# Tuning a nanobody against a Microbulbifer cupin protein

The target is a cupin 2 conserved barrel domain-containing protein from Microbulbifer, possibly a single domain of it. The binding site brought together a strand near its N-terminus, neighboring loops, a short helix and the C-terminal helix with its tail.

Target sequence: MHCKIAEMKSLMDTPTAQVQAEEAGGMTISHTQFSAGTDFAPLLSGLKDDSCQCPHWGYVLKGEVIVDYSDGQQEKVGAGEAYYLRPGHSVRFEEDTQCVEFSPTDELNEVLAHAGEKMAEFA

Starting binder, a 121-residue nanobody: EVQLVESGGGLVQPGGSLRLSCAASGRDTNFVAEGWFRQAPGKGRELVASISSFLDYTYYPDSVEGRFTISRDNAKRMVYLQMNSLRAEDTAVYYCAARSKINARMEYDYWGQGTQVTVSS

Backbone model:
Amino acid sequence: MHCKIAEMKSLMDTPTAQVQAEEAGGMTISHTQFSAGTDFAPLLSGLKDDSCQCPHWGYVLKGEVIVDYSDGQQEKVGAGEAYYLRPGHSVRFEEDTQCVEFSPTDELNEVLAHAGEKMAEFA
Amino acid sequence: EVQLVESGGGLVQPGGSLRLSCAASGRDTNFVAEGWFRQAPGKGRELVASISSFLDYTYYPDSVEGRFTISRDNAKRMVYLQMNSLRAEDTAVYYCAARSKINARMEYDYWGQGTQVTVSS
């Protein structure tokens, strides 16, 4: 199985955040683009350790991902680098960043449902 | 520049209904979230309905849940607030607002000028 980004389901399409995804083999293949200043930490409030528990495997096509772990460690993953994000993380971006990322579908869907609810609840 | 313009406010009796509209104009009006706030005289501004661009999740505080419904027409760049079973305590200026970013503050960064809703006999 293979697909173009344009054929993938669009989960978010705003000027500052674009997310497309396709499910295959119990995994979700995601293509993401986030503008500088994006920070997902508020959307993870209420999850275990206020963090994403879904593991991610991916590759940075452009920009840099700043990864904050709930145990206080930090990673910066730049363009041309593959990554594994262990459970207990949050991501933010200080520059425009593009990634391809692979996640277990069921665990990802739990996080996405929570984030969607939080995105609506903030005032 | 992005502009939000509310309409549909007015005088209504208790138990009545109103539908507010919010027209968005300008560049980049695909927002992360859109919402309706209200402010009664002498009180702070409070959120009464919101909808996210992620799978259209909605939120309502307890004071209006079951009575108010937010909806969106993306093709027309319109957001609506259907208000049913109105009560005197719903009297306020109602503001349309939008959030364009996912960041640490999660602020609503665009606001309309407001439309008055008065619930009175």

Numbering is sequential along each chain and follows no antibody scheme. All structures and binding outcomes here came from computer prediction, and none was measured. Each trial was made from the best design so far and compared with it.

## The loops around the target's methionines

Trial 1 made Ser53Ala in the binder's CDR2, and predicted binding was improved. The serine had only grazed target Leu11, Met12 and Thr14, whereas alanine settled against Met12. Binder Val32 also reached Met12, and binder Leu55 gained packing and a backbone hydrogen bond with target Leu11, although binder Ser52 and Arg99 lost some packing. Removing a hydroxyl probably let the loop sit closer to this greasy strand. The mutation was kept.

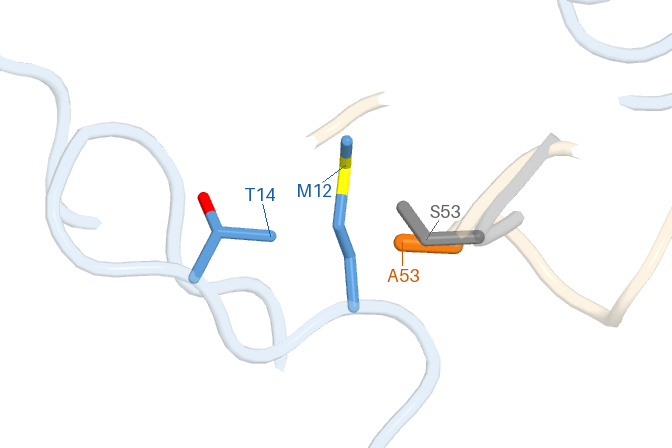
Ser53Ala beside target Met12 and Thr14, with the old side chain in gray, the new one in orange and target residues in blue. These views use one predicted model apiece and draw its polar contacts as dashes; the description keeps to bonds found in a majority of the models.

Trial 2 paired Ala33Val in CDR1 with Asn103Ser in CDR3, and predicted affinity was higher. Valine packed against target Met119, which alanine had scarcely reached. Position 103 stayed at the fringe of target Gly37, Asp39 and Pro42, but nearby binder Lys101 gained contacts with target Thr16 and Gly37 and a hydrogen bond to the Ala36 backbone. Better nonpolar filling or a resettled CDR3 could each account for the gain. Both mutations were carried forward.

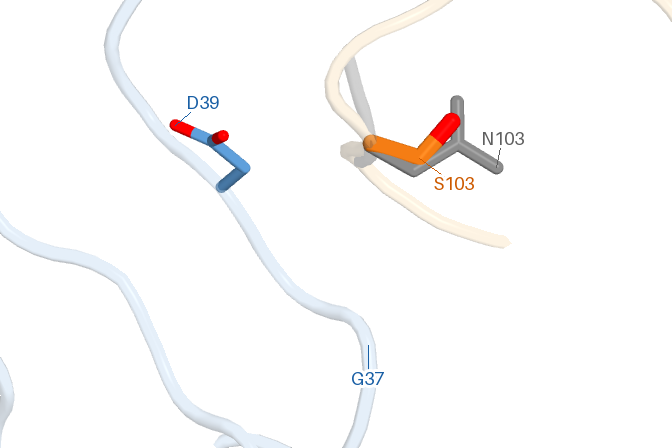
Asn103Ser near target Gly37 and Asp39.

In trial 3, Thr29Ser in CDR1 left predicted binding unchanged. Neither residue made lasting contact with the target, so the lost methyl group apparently mattered little. It was not adopted here.

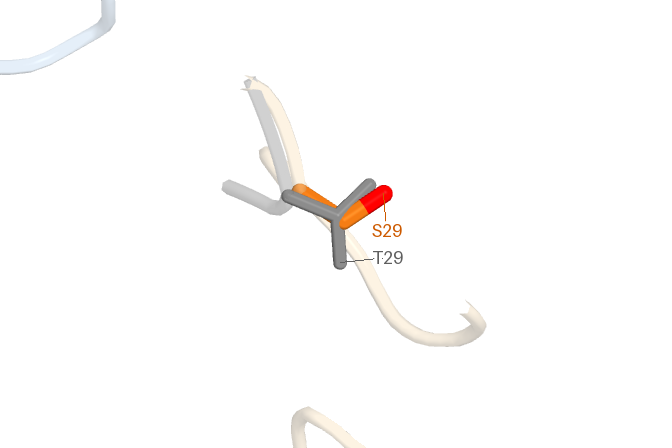
Thr29Ser, with no target residue close enough to be drawn.

Trial 4 combined Thr29Ser and Glu34Met in CDR1 with Arg99Met and Glu107Asp in CDR3, and the set was computed to be favorable. Positions 29, 34 and 107 had no stable target contact before or after. Arg99 had hydrogen-bonded to the backbone of target Met119 and Phe122, while its replacement only brushed Phe122. Meanwhile, binder Met106 gained packing on Met119. Replacing two charged residues with methionines may have helped the loops fit this nonpolar patch, but no single mutation could be credited. All four were kept.

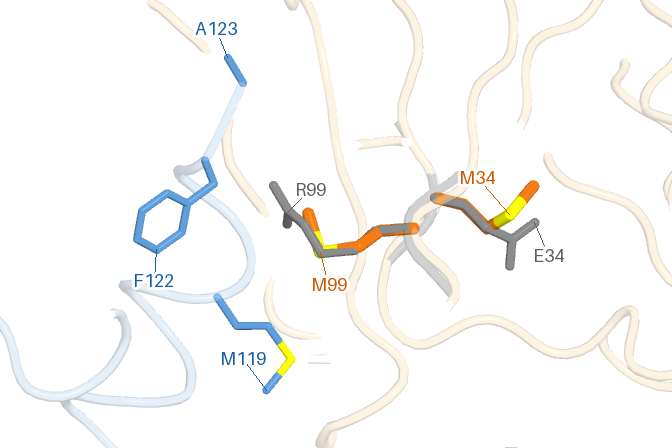
Arg99Met and Glu34Met, shown with target Met119, Phe122 and Ala123.

## The C-terminal helix and the rim of the site

Trial 5 tested Tyr57Phe in CDR2, and predicted affinity stayed level. Both rings lay against Gly116 and Glu117 on the target's helix, suggesting that the hydroxyl added little. Tyrosine remained.

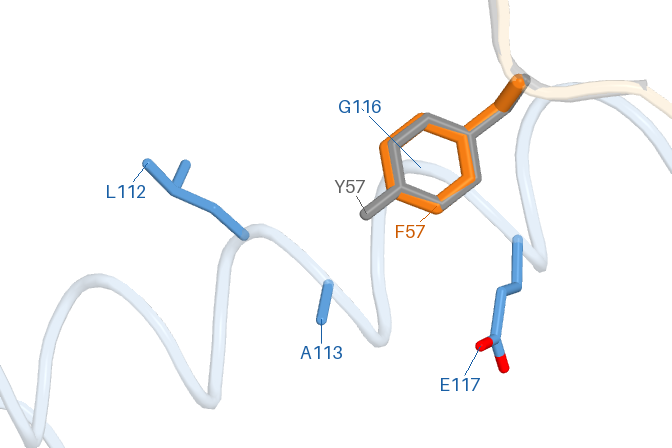
Tyr57Phe alongside target Leu112, Ala113, Gly116 and Glu117.

Lys101Gln in CDR3, the mutation in trial 6, made no appreciable difference to predicted binding. Glutamine preserved the packing on target Thr16, Gly37 and Thr38 and the hydrogen bond to the Ala36 backbone, so the positive charge seemed dispensable. It also hydrogen-bonded to Thr38, but an exposed polar contact often gains little over water. Lysine stayed.

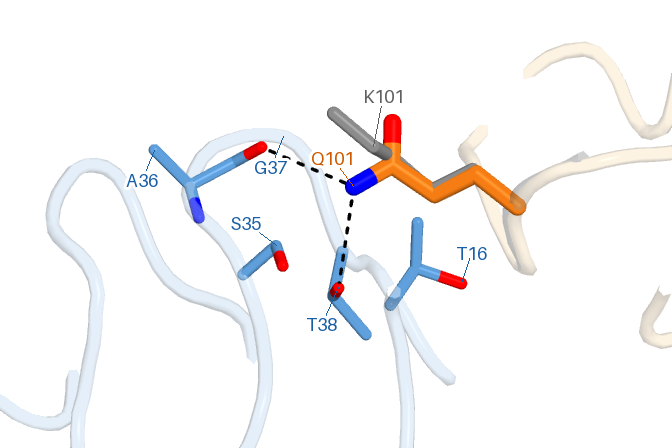
Lys101Gln beside target Thr16 and the loop from Ser35 to Thr38.

Trial 7 introduced Ser52Arg in CDR2, and predicted affinity was far lower. Serine had rested on target Met119, and arginine touched both Met119 and Gly116. However, binder Phe54 lost its packing on target Leu112 and Gly116, and binder Ala53 lost target Met12. New contacts from binder Tyr108 to target Phe122 and Ala123 did not compensate. The long, charged side chain probably wedged CDR2 away from its seat, and it was discarded.

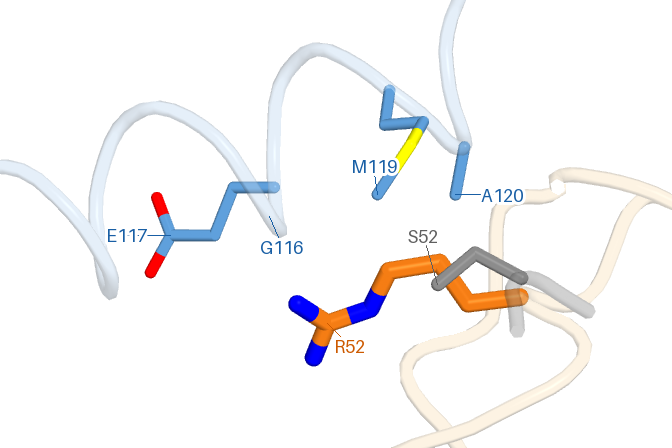
Ser52Arg facing target Gly116, Glu117, Met119 and Ala120.

With Phe54Tyr in CDR2, trial 8 left predicted binding about the same. Tyrosine still packed on target Leu11, Leu112, Gly116 and Met119, though it lost Met12, and binder Leu55 slipped off Leu11. This largely nonpolar patch appeared to tolerate a hydroxyl without rewarding it, and phenylalanine was retained.

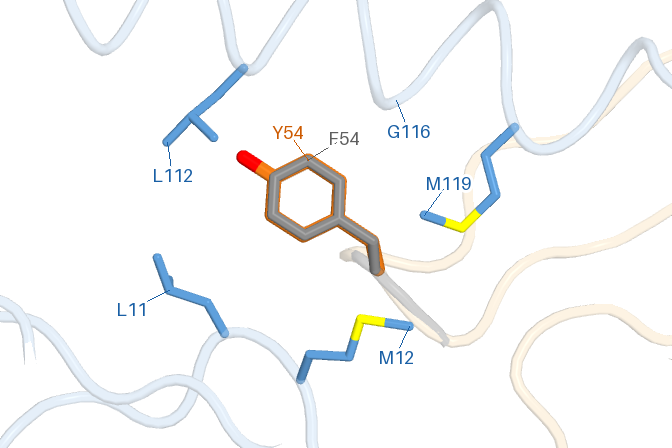
Phe54Tyr among target Leu11, Met12, Leu112, Gly116 and Met119.

Trial 9 made Asp28Glu in CDR1, with no real change in predicted affinity. Aspartate had touched target Pro15, while the longer glutamate found no consistent partner. That peripheral contact seemed to contribute little, and aspartate stayed.

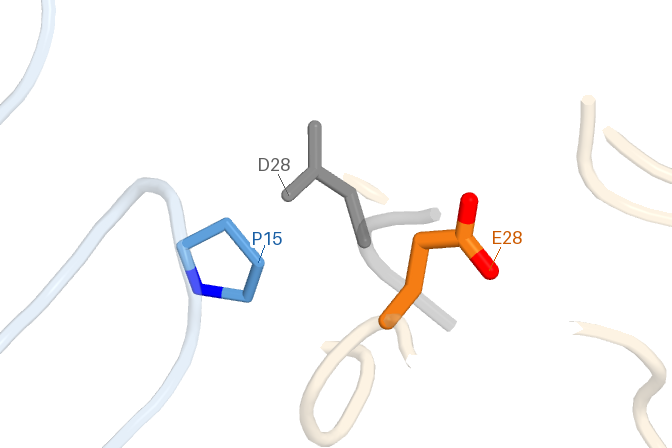
Asp28Glu near target Pro15.

In trial 10, Tyr59Ile in CDR2 was computed to be unfavorable. Isoleucine packed on target Ala120 and Glu121 just as tyrosine had, and binder Leu55 lost target Leu11. That loss had been tolerated in trial 8, so the contacts alone did not explain the drop. A branched side chain may cover the helix less well than a flat ring. The mutation was dropped.

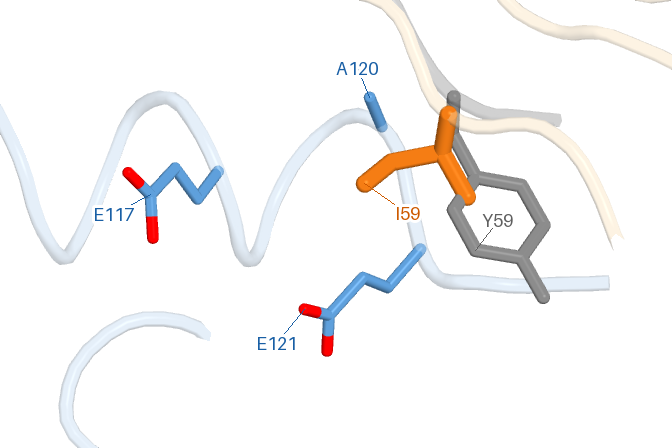
Tyr59Ile beside target Glu117, Ala120 and Glu121.

## Across the three binding loops

Trial 11 combined Phe31Leu in CDR1, Tyr57Asn in CDR2, and Ile102Lys and Tyr108Phe in CDR3, and predicted binding was sharply reduced. The variant could not be placed reliably on the target, so its contacts were unknown. Previously, binder Ile102 had nestled among target Met12, Phe40, Leu43 and Met119, with a backbone hydrogen bond to Asp39. Putting a charge there was a plausible cause, as was removing the Tyr57 ring from the helix. Binder Phe31 and Tyr108 had made only glancing contact. None of the four was kept.

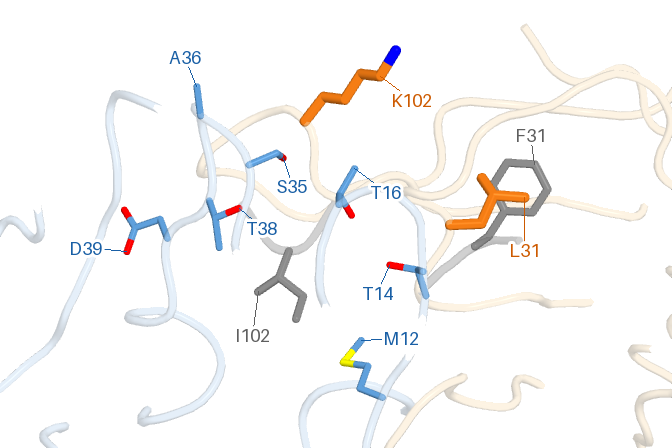
Ile102Lys and Phe31Leu, laid onto the earlier design's pose, with target Met12, Thr14, Thr16, Thr38 and Asp39.

Trial 12 returned to CDR2 with Tyr59Phe, and predicted binding was unchanged. Phenylalanine kept the packing on target Ala120 and Glu121. Set beside the isoleucine result, this suggested that the ring mattered and its hydroxyl did not. Tyrosine remained.

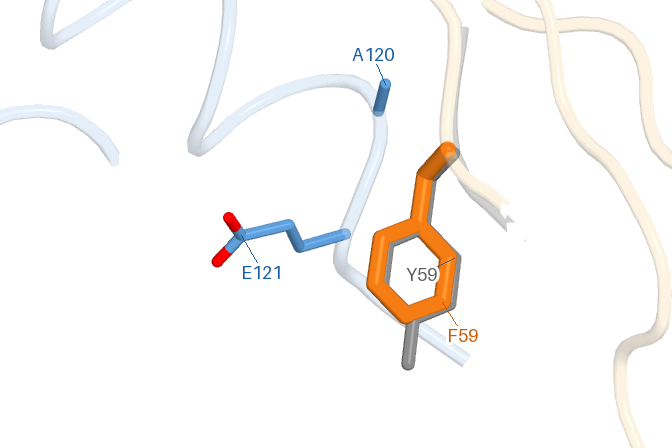
Tyr59Phe against target Ala120 and Glu121.

Trial 13 made Ser50Asp, Ala53Trp and Tyr57Phe in CDR2 with Ile102Gln in CDR3, a set computed to be strongly unfavorable. No trustworthy binding pose emerged. Tyr57Phe had been neutral alone, which pointed toward the others. Aspartate could have broken the hydrogen bond from binder Ser50 to the target's Ala120 backbone, tryptophan could have crowded target Met12, and glutamine put a polar group where isoleucine had met nonpolar partners. The set was discarded.

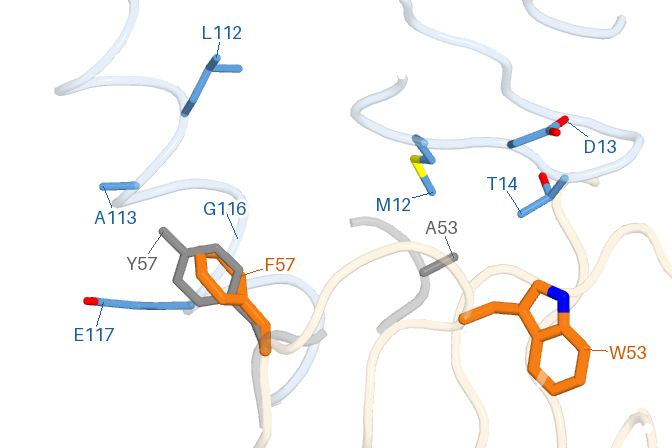
Tyr57Phe and Ala53Trp, laid onto the earlier design's pose, with target Met12 to Thr14, Leu112, Ala113, Gly116 and Glu117.

Trial 14 brought together Ser52Lys, Ala53Leu and Phe54Trp in CDR2 and Ala104Met in CDR3, and predicted affinity was much lower. The binder's position on the target was again uncertain. Every mutation enlarged a contacting residue: Ser52 had lain on target Met119, Ala53 on Met12, Phe54 between strand and helix, and Ala104 on Asp39. Overcrowding was a reasonable inference, with lysine echoing the arginine of trial 7, but the individual effects were unresolved. None was retained.

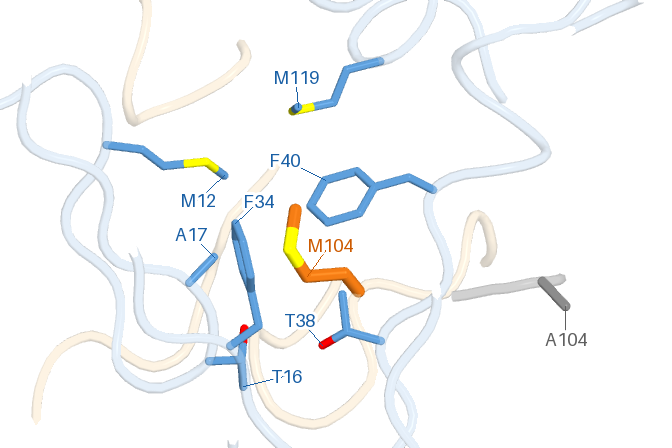
Ala104Met, laid onto the earlier design's pose, with target residues including Met12, Thr16, Thr38, Phe40 and Met119.

In trial 15, Asp28Asn and Val32Ile in CDR1, Leu55Arg in CDR2 and Lys101Asn in CDR3 together left predicted binding essentially unchanged. Asn28 still touched target Pro15, and Ile32 added target Met119 to the valine's contacts with Met12 and Thr14. Arg55 left target Leu11 and only skimmed Asn109, Asn101 kept just target Thr16, and binder Ala53 and Ile102 lost Met12. Gains and losses may have offset each other, and the set was not adopted.

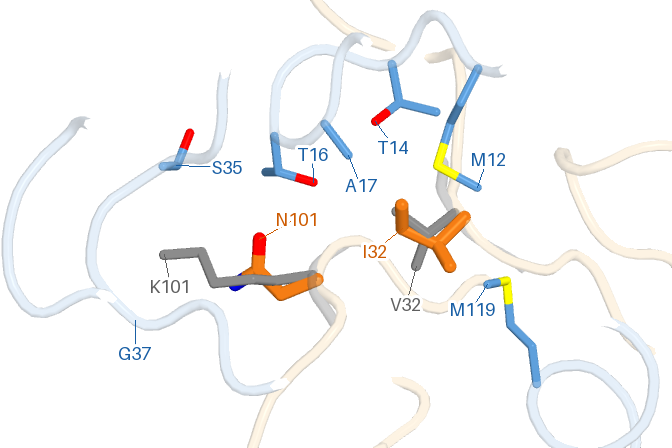
Val32Ile and Lys101Asn, with target residues including Met12, Thr14, Thr16, Gly37 and Met119.

## What the target wants from a binder

The best design overall came from trial 4 and carried Thr29Ser, Ala33Val, Glu34Met, Ser53Ala, Arg99Met, Asn103Ser and Glu107Asp. Its interface was modelled with confidence, and its predicted affinity was far higher than that of the starting nanobody.

Final sequence: EVQLVESGGGLVQPGGSLRLSCAASGRDSNFVVMGWFRQAPGKGRELVASISAFLDYTYYPDSVEGRFTISRDNAKRMVYLQMNSLRAEDTAVYYCAAMSKISARMDYDYWGQGTQVTVSS

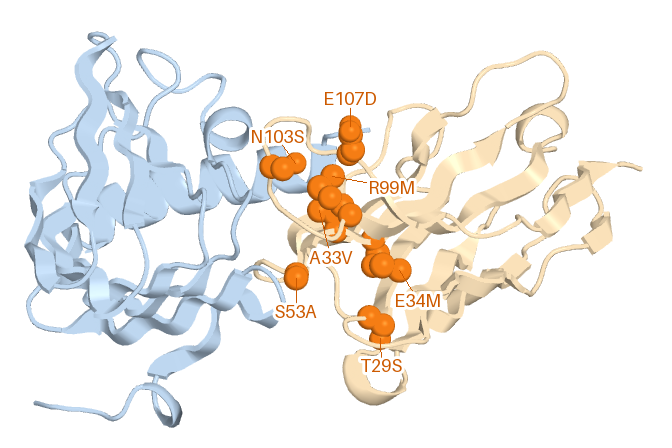
The whole final complex, with the target in pale blue, the binder in pale orange and side chains that differ from the start as orange spheres.

The predictions favored close nonpolar packing around target Met12 and Met119 and the adjoining Leu11, Phe40, Leu43 and Leu112. Binder Val32, Val33, Ala53, Phe54, Ile102 and Met106 supplied it, with small residues preferred at 52 and 53 and either phenylalanine or tyrosine at 54.

Along the target's C-terminal helix, the predictions favored an aromatic ring at binder position 59 and accepted either phenylalanine or tyrosine at 57. Hydrogen bonds from binder Asn30, Ser50, Ser100, Lys101 and Ile102 completed the modelled interface, while positions 28, 29 and 101 tolerated conservative changes.

The clearest things to avoid were a long, charged residue at binder position 52 and the replacement of ring 59 with isoleucine. Bulk at 53, a charge at 50 and polar residues at 102 also looked risky in the predictions, though they were tested only alongside other mutations.